# Designing a nanobody against a GIY-YIG nuclease family protein

The target is a GIY-YIG nuclease family protein from Neisseriaceae.

Target sequence: MSYENILLAVDTLVRSPAVDYYLIGITRDVKGRRASYNSKAIGCKLFYILETDLDADSAIEMEERLFNEVTSNKQRLLYKKYNTLKRDNSHRASFGGRKGEDSNYSVYMAVWVKED

Starting nanobody, numbered sequentially along the chain: DVQLVESGGGLVQAGGSLGLSCAASGTIFKYGQMGWYRQAPGKQREMVATSRGESRIDYADSAKGRFTISRDNAKNTVYLQMNSLKPEDTAVYYCNYVRLGPSGGIENYWGQGTQVTVSS

Predicted starting complex, target first:
Amino acid sequence: MSYENILLAVDTLVRSPAVDYYLIGITRDVKGRRASYNSKAIGCKLFYILETDLDADSAIEMEERLFNEVTSNKQRLLYKKYNTLKRDNSHRASFGGRKGEDSNYSVYMAVWVKED
Amino acid sequence: DVQLVESGGGLVQAGGSLGLSCAASGTIFKYGQMGWYRQAPGKQREMVATSRGESRIDYADSAKGRFTISRDNAKNTVYLQMNSLKPEDTAVYYCNYVRLGPSGGIENYWGQGTQVTVSS
């Protein structure tokens, strides 16, 4: 999926009134990462895979590019709904370390829905 | 990093009330779980109450109906109002915050604890 199509999908989802917060990250372990976000203590309801089968450099570049774009304008819903901890500290969800092979990275979007 | 500081502990007679507070120094995410745990001498630390967001509240059976957790995200503070206290509520009470850390994975932050002693 091209960067532009990924960004369009993210923007489309974020416009939904049901979405409270979101973030974008990368992982080589989709199952484990989904389980961590879905855990009771983290409470993330939705977990979308936006891209698969990236090498490490491409995944890191994609995460950085998407993060910079969605946080670039404080007036946009993309900014306002981005996870406040990561947004306000300029931290990408996955930055800071990776191990293993240079491939099999996925780009994901984790979504917190509004509580009723 | 997040640092948690509890306050409000003390000595109270059975049937009395205490309010605990826990201030966090650092950014707190609305959906990150905060909570109160307690540990009595010779026992394992146990959950008392947790809050994720404003509406996802869980209580231990021993706390239901007597304790109320609340949260002020603007002040980065979580509270535990304890009413109808019993001697078996005597413990060190710990504040907890759970988040996804900068390197990925789940991180737990704990305060130093505040002593609650309920005399009969």
């Amino acid at each position: 999926m091209s960067y532009e199509n990924i960004l369009l999908a993210v923007d489309t989802l974020v416009r939904s009134p049901a979405v409270d917060y979101y973030l974008i990250g990368i992982t080589r372990d989709v199952k484990g990462r989904r389980a961590s976000y879905n855990s009771k203590a983290i409470g993330c309801k939705l977990f979308y895979i936006l891209e698969t089968d990236l090498d490490a450099d491409s995944a890191i570049e994609m995460e950085e590019r998407l993060f910079n774009e969605v946080t670039s304008n404080k007036q946009r819903l993309l900014y306002k709904k981005y996870n406040t901890l990561k947004r306000d500290n300029s931290h990408r969800a996955s930055f800071g370390g990776r191990k293993g092979e240079d491939s099999n990275y996925s780009v994901y979007m984790a979504v917190w829905v509004k509580e009723d | 990093d997040v640092q948690l500081v509890e306050s409000g502990g003390g000595l109270v007679q059975a049937g009395g009330s205490l309010g605990l507070s826990c201030a966090a120094s650092g950014t707190i995410f609305k959906y990150g779980q905060m909570g109160w745990y307690r540990q009595a001498p010779g026992k394992q630390r146990e959950m008392v109450a947790t809050s994720r967001g404003e509406s996802r509240i869980d209580y231990a059976d021993s706390a239901k109906g007597r304790f109320t957790i609340s949260r002020d995200n603007a002040k980065n503070t979580v509270y535990l109002q304890m009413n109808s206290l019993k001697p078996e509520d005597t413990a060190v009470y710990y504040c907890n915050y759970v988040r996804l850390g900068p390197s990925g994975g789940i991180e737990n932050y704990w305060g130093q604890g505040t002593q609650v002693t309920v005399s009969s």

All structures and effects on binding described here are computed, and none has been tested by experiment.

## The CDR2 and CDR3 loops

Trial 1 makes the replacement Arg52→Ile in the binder's CDR2. The arginine hydrogen-bonds to the backbone of target Lys40 and rests against target Gly43. The short version for Arg52→Ile: worse predicted binding. The variant cannot be placed reliably on the target. Isoleucine's side chain cannot donate a hydrogen bond, which may explain the loss. The starting design remains the running best.

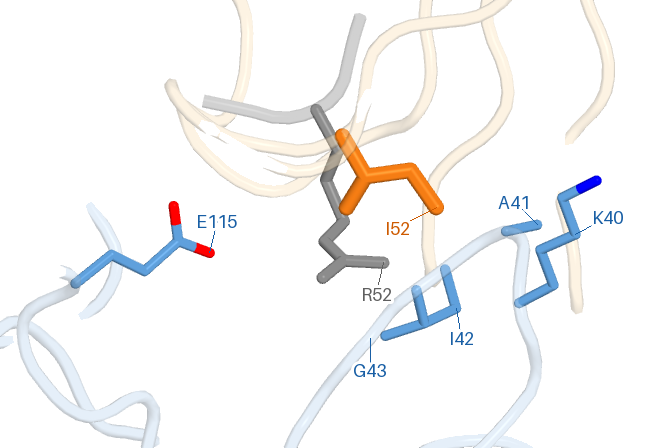
Arg52→Ile near target Lys40 and Gly43, with the old side chain gray, the new one orange and target residues blue. Only one of the repeated predictions is pictured each time, with dashes for its possible hydrogen bonds; the text counts only contacts that most of the models share.

Trial 2 tests Gly101→Gln in CDR3, where the glycine only grazes target Lys86. The variant is expected to show weaker binding than the running best. Its position on the target is uncertain, but perhaps the loop needs glycine's flexibility or lacks room for a side chain. Gly101 stays.

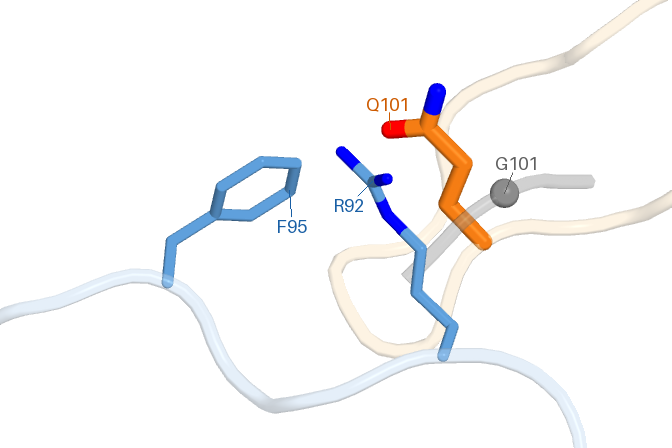
Gly101→Gln with target Arg92 and Phe95.

Trial 3 combines Arg52→Asp with Gly101→Gln, changing both the residue bonded to target Lys40 and the one near target Lys86. By the model's reckoning, this variant is a weaker binder than the running best, and it is dropped. No dependable pose emerges. Since Gly101→Gln is unfavorable alone, the aspartate's own effect is unknown.

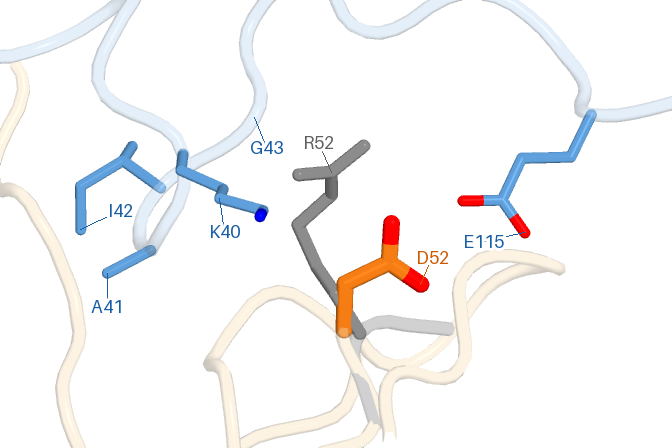
Arg52→Asp, overlaid on the earlier design's pose, beside target Lys40 and Gly43.

## CDR1, CDR2 and the surface around target Trp112

Trial 4 makes Tyr31→Thr in CDR1. The tyrosine hydrogen-bonds to target Asp20 and lies against target Asp20, Tyr21, Trp112 and Glu115. Tyr31→Thr versus the running best: stronger predicted binding. Threonine keeps the contacts with target Tyr21 and Trp112 and hydrogen-bonds to target Asn83 through both backbone and side chain.

The binder also shifts. Its Phe29 leaves target Tyr21 and Trp112 for Leu23 and Thr84, while its Lys30 trades a salt bridge with target Asp20 for a hydrogen bond to the backbone of target Lys80. The smaller residue probably permits a different fit, secured at target Asn83. This variant becomes the running best.

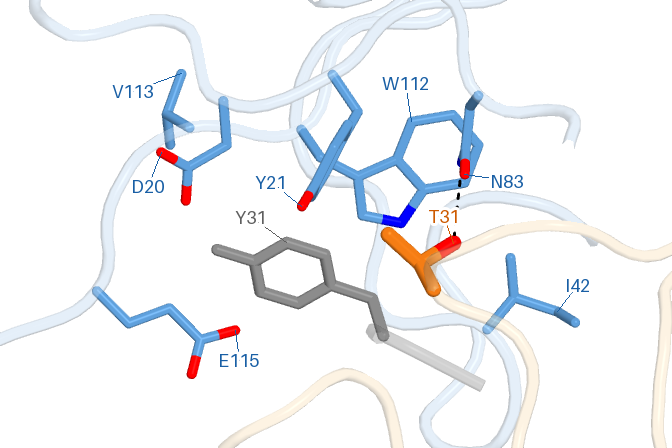
Tyr31→Thr among target Asp20, Tyr21, Asn83 and Trp112.

Trial 5 pairs Ile28→Leu with Arg52→Met. Binder Ile28 brushes target Asn83, Thr84 and Leu85, and in this pose binder Arg52 hydrogen-bonds to the backbone of target Ile42. With both replacements, computed affinity for the target worsens, so neither is kept. The new contacts are too uncertain to read. Methionine, like isoleucine and aspartate, lacks arginine's hydrogen-bond donors, though the leucine could also be responsible.

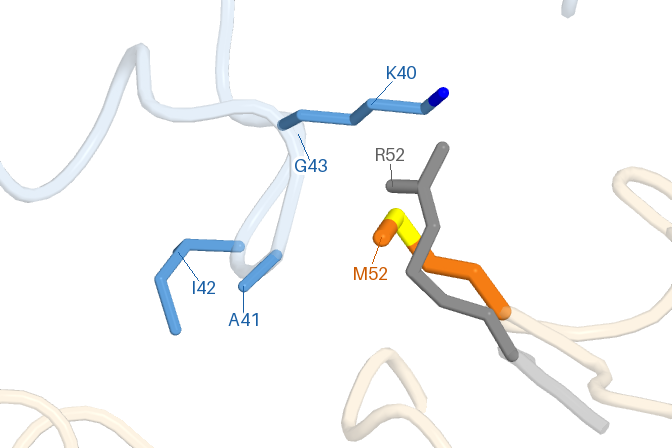
Arg52→Met beside target Lys40 through Gly43.

Trial 6 makes Thr31→Tyr and Arg56→Lys. The threonine bonds to target Asn83, and the CDR2 arginine forms a salt bridge with target Glu115. The short version for this pair: likely no change in modeled binding. The pose shifts again, returning binder Tyr31 to target Asp20 and binder Phe29 to target Tyr21 and Trp112. The new lysine lacks the salt bridge and sits near another positive charge, target Lys45. Gains and losses may cancel, and the running best keeps Thr31 and Arg56.

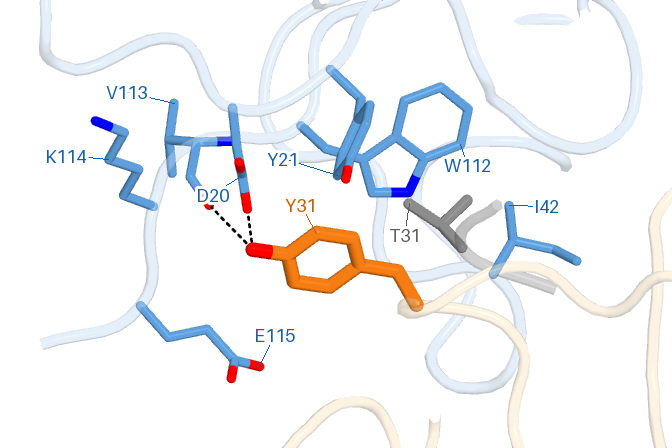
Thr31→Tyr with target Asp20, Tyr21, Trp112 and Val113.

## The rim of the interface

Trial 7 tests Ile106→Thr in CDR3, where the isoleucine leans on target Ile42. The variant is expected to show binding on par with the running best. Threonine gives up that contact and only skims target Ser39, suggesting that the isoleucine contributes little in this pose. The replacement is not carried forward.

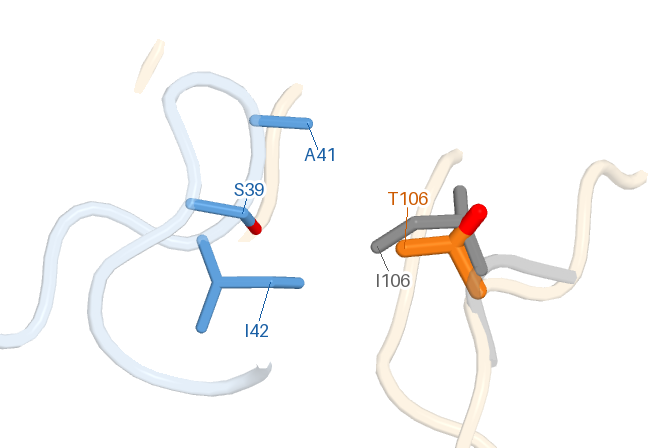
Ile106→Thr near target Ser39, Ala41 and Ile42.

Trial 8 makes Gly104→Glu, at a CDR3 glycine in faint contact with target Arg33. By the model's reckoning, the variant is a weaker binder than the running best, so Gly104 stays. A salt bridge might seem within reach, but no trustworthy pose results. As at position 101, the loop may depend on glycine's small size or backbone freedom.

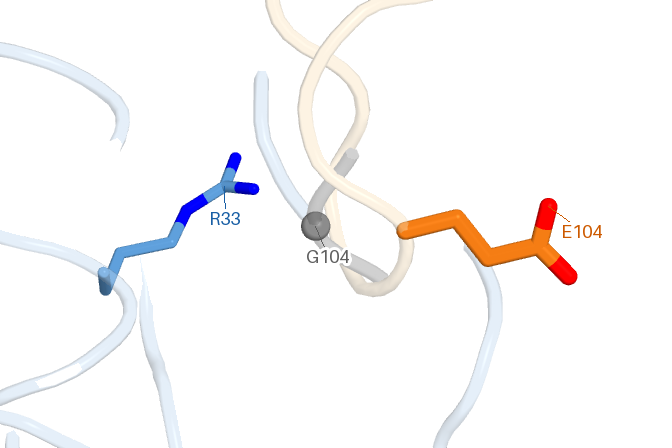
Gly104→Glu, overlaid on the earlier design's pose, near target Arg33.

Trial 9 changes the neighboring residue with Ser103→Asp. The serine lightly touches target Arg33 and Gly96. Ser103→Asp versus the running best: equivalent in predicted binding. Aspartate makes only marginal contact with target Arg33, while elsewhere binder Arg52 gains a salt bridge with target Glu115. The new charge probably stays largely in water, where it adds little. Ser103 is retained.

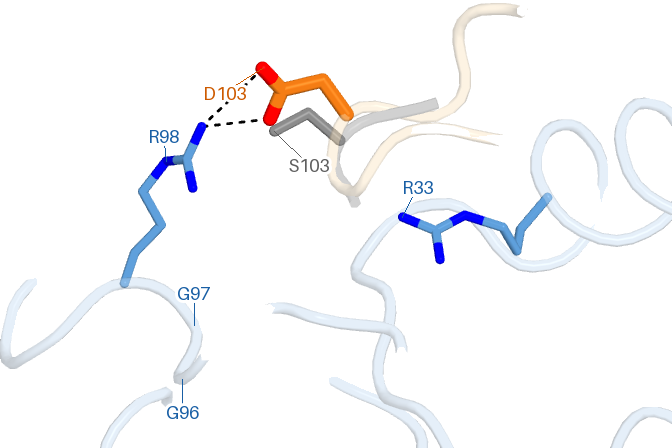
Ser103→Asp near target Arg33 and Gly96.

Trial 10 tests Thr27→Trp in CDR1, where the threonine sits against target His91. With this replacement, computed affinity for the target is maintained. Tryptophan spreads across target His91, Arg92, Ala93 and Phe95 and hydrogen-bonds to the histidine's backbone. Binder Arg52 again pairs with target Glu115. The contacts do not explain why so much added packing brings no benefit, and the running best is unchanged.

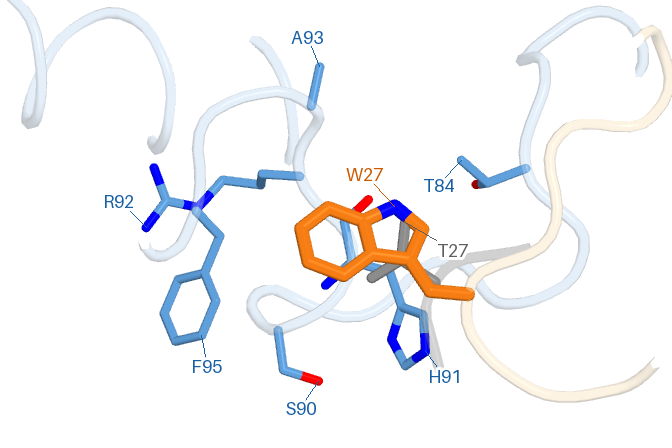
Thr27→Trp with target His91, Arg92, Ala93 and Phe95.

## CDR1 and target Ile42, Leu85 and Trp112

Trial 11 combines Thr31→Tyr with Gly32→Phe. The threonine contacts target Tyr21, Asn83 and Trp112, while the glycine has no consistent partner. The short version for this pair: better predicted binding. The pose shifts, and tyrosine hydrogen-bonds to target Asp20 and the backbone of target Val113. Phenylalanine nestles against target Ile42, Leu85 and Trp112.

This variant becomes the running best. It differs from the starting design only at position 32, yet outranks a design that already beat the start. The gain over the start therefore belongs to Phe32, whose ring plausibly shields a nonpolar patch that glycine cannot cover.

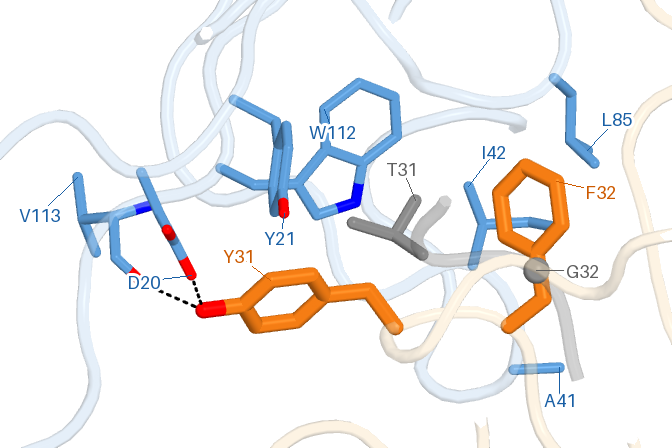
Thr31→Tyr and Gly32→Phe with target Asp20, Ile42, Leu85 and Trp112.

Trial 12 makes Phe32→Gly and Gln33→Tyr. The phenylalanine covers that nonpolar patch, and the glutamine lies against target Ala41, their backbones joined by a hydrogen bond. The variant is expected to show far weaker binding than the running best, and it is discarded. Its placement is unresolved. Removing the ring at position 32 is a likely cause, though the new tyrosine may add to the damage.

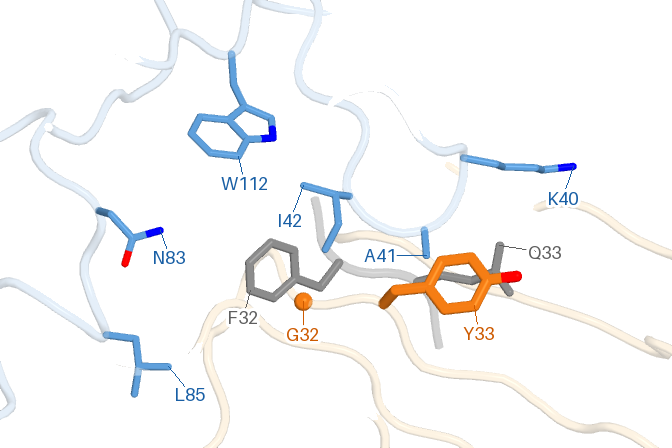
Phe32→Gly and Gln33→Tyr near target Ala41, Ile42, Leu85 and Trp112.

Trial 13 tests Ile28→Asp. The isoleucine has only glancing contact with target Thr84 and Leu85. By the model's reckoning, this variant is a far weaker binder than the running best. Aspartate still grazes target Leu85, but the binder moves: its Thr27 loses target Leu85, and its Phe29 loses target Tyr21 and Asn83. A new salt bridge between binder Asp58 and target Lys40 does not compensate. A charge here may disturb the shape of CDR1, so even a residue with little direct contact can matter. Ile28 stays.

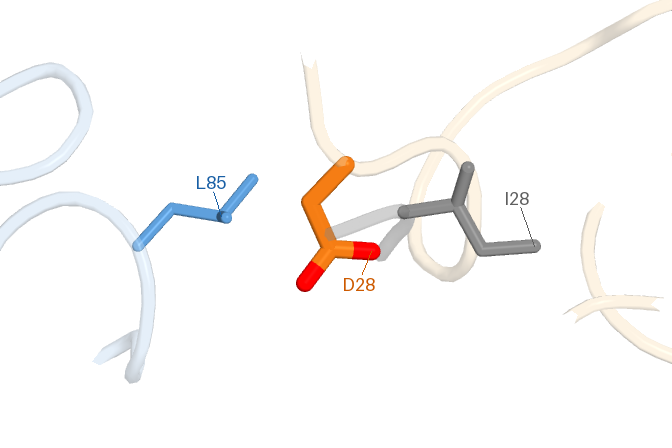
Ile28→Asp beside target Leu85.

## CDR3 and the helix carrying target Tyr37

Trial 14 pairs Leu100→Asn with Ile106→His. The leucine presses against target Tyr37 and Ile42, and the isoleucine now just reaches target Ser36, Ser39 and Ile42. With both replacements, computed affinity for the target worsens greatly, and neither is kept. Asparagine retains leucine's neighbors and hydrogen-bonds to target Ser36, while histidine bonds to target Ser39. These bonds may not repay the cost of taking polar groups out of water, although the two effects cannot be separated here.

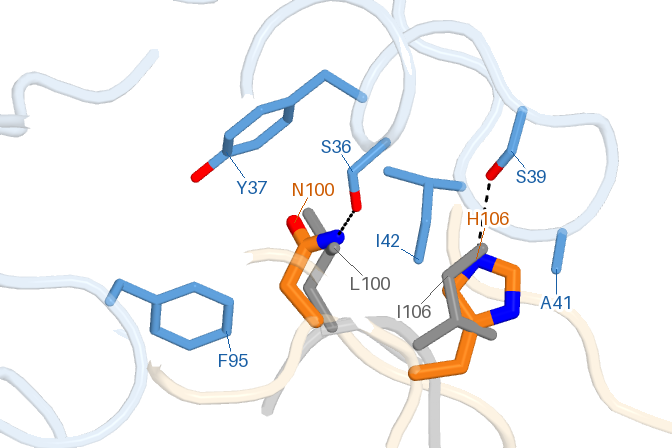
Leu100→Asn and Ile106→His with target Ser36, Tyr37, Ser39 and Ile42.

Trial 15 makes Leu100→Gln alone, at the same contact with target Tyr37 and Ile42. Leu100→Gln versus the running best: far weaker predicted binding. The model finds no convincing arrangement for the complex. Both variants with an amide here fare badly, which suggests that this surface needs a nonpolar partner. Leu100 stays.

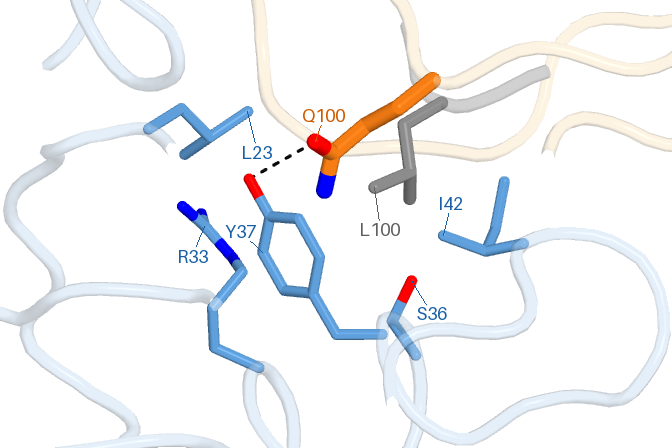
Leu100→Gln near target Ser36, Tyr37 and Ile42.

Trial 16 combines Tyr97→Asp with Ile106→Val, both in CDR3. The tyrosine scarcely meets target Leu85, and the isoleucine sits loosely by target Ser36, Ser39 and Ile42. The short version for this pair: likely better binding in the model. Aspartate has no lasting contact with the target, whereas valine fits against target Ser36 and Ile42. Binder Arg99 gains contact with target Leu85 as binder Phe29 loses it, and binder Thr27 meets target Thr84. Smaller side chains may let CDR3 settle closer, but neither replacement can be credited alone. Both enter the running best.

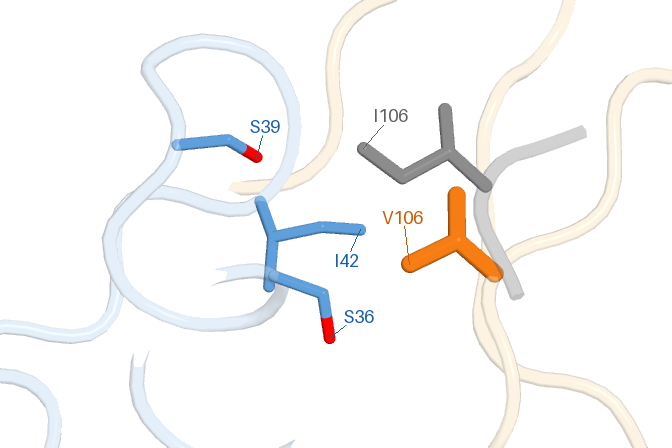
Ile106→Val with target Ser36, Ser39 and Ile42.

## The flank of CDR2

Trial 17 tests Ile57→Thr, at a CDR2 residue with no persistent target contact. The variant is expected to show stronger binding than the running best. Threonine does not engage the target either, but binder Arg56 gains a salt bridge with target Glu115, binder Thr27 meets target Asp88, and the backbone of binder Ile28 hydrogen-bonds to target Thr84. The effect is presumably indirect, perhaps through loop positioning. The replacement is kept.

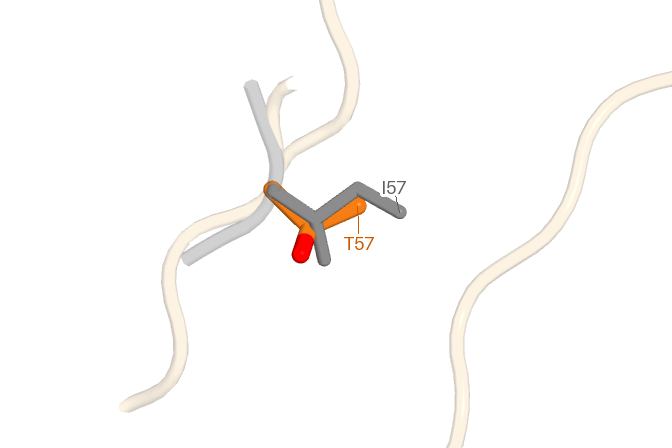
Ile57→Thr, with no target residue close enough to be drawn.

## The interface as a whole

The best design overall carries Gly32→Phe, Ile57→Thr, Tyr97→Asp and Ile106→Val. It is predicted to bind far better than the starting nanobody, and its interface is modeled with confidence.

Final sequence: DVQLVESGGGLVQAGGSLGLSCAASGTIFKYFQMGWYRQAPGKQREMVATSRGESRTDYADSAKGRFTISRDNAKNTVYLQMNSLKPEDTAVYYCNDVRLGPSGGVENYWGQGTQVTVSS

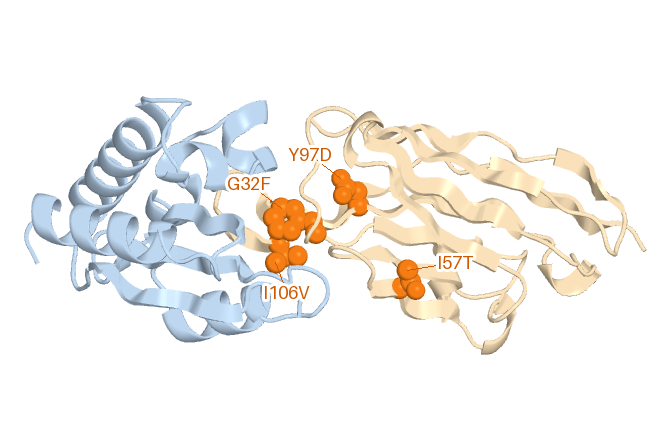
The final complex, with the target pale blue, the binder pale orange and side chains that differ from the start as orange spheres.

The predictions favor an aromatic CDR1. Binder Phe32 covers target Ile42, Leu85 and Trp112, while binder Phe29 and Tyr31 meet target Tyr21 and Trp112. Threonine is preferred at position 31 when position 32 is glycine, but is untested beside phenylalanine. Polar contacts surround this core: binder Lys30 and Tyr31 engage target Asp20, binder Arg56 pairs with target Glu115, and the backbone of binder Gln33 bonds to target Ala41.

In CDR3, the predictions favor nonpolar Leu100 against target Tyr37 and Ile42, and Val106 together with Asp97. They also favor glycines at 101 and 104, whose backbones end up bonded to target Lys86 and Tyr37, respectively. In CDR2, they prefer arginine at 52 and threonine at 57.

The binder changes to avoid, on these predictions, are a negative charge at 28, a polar amide at 100, long polar side chains in place of those CDR3 glycines, and loss of Phe32 or Arg52. Extra bulk at 27 or a negative charge at 103 brings no expected gain.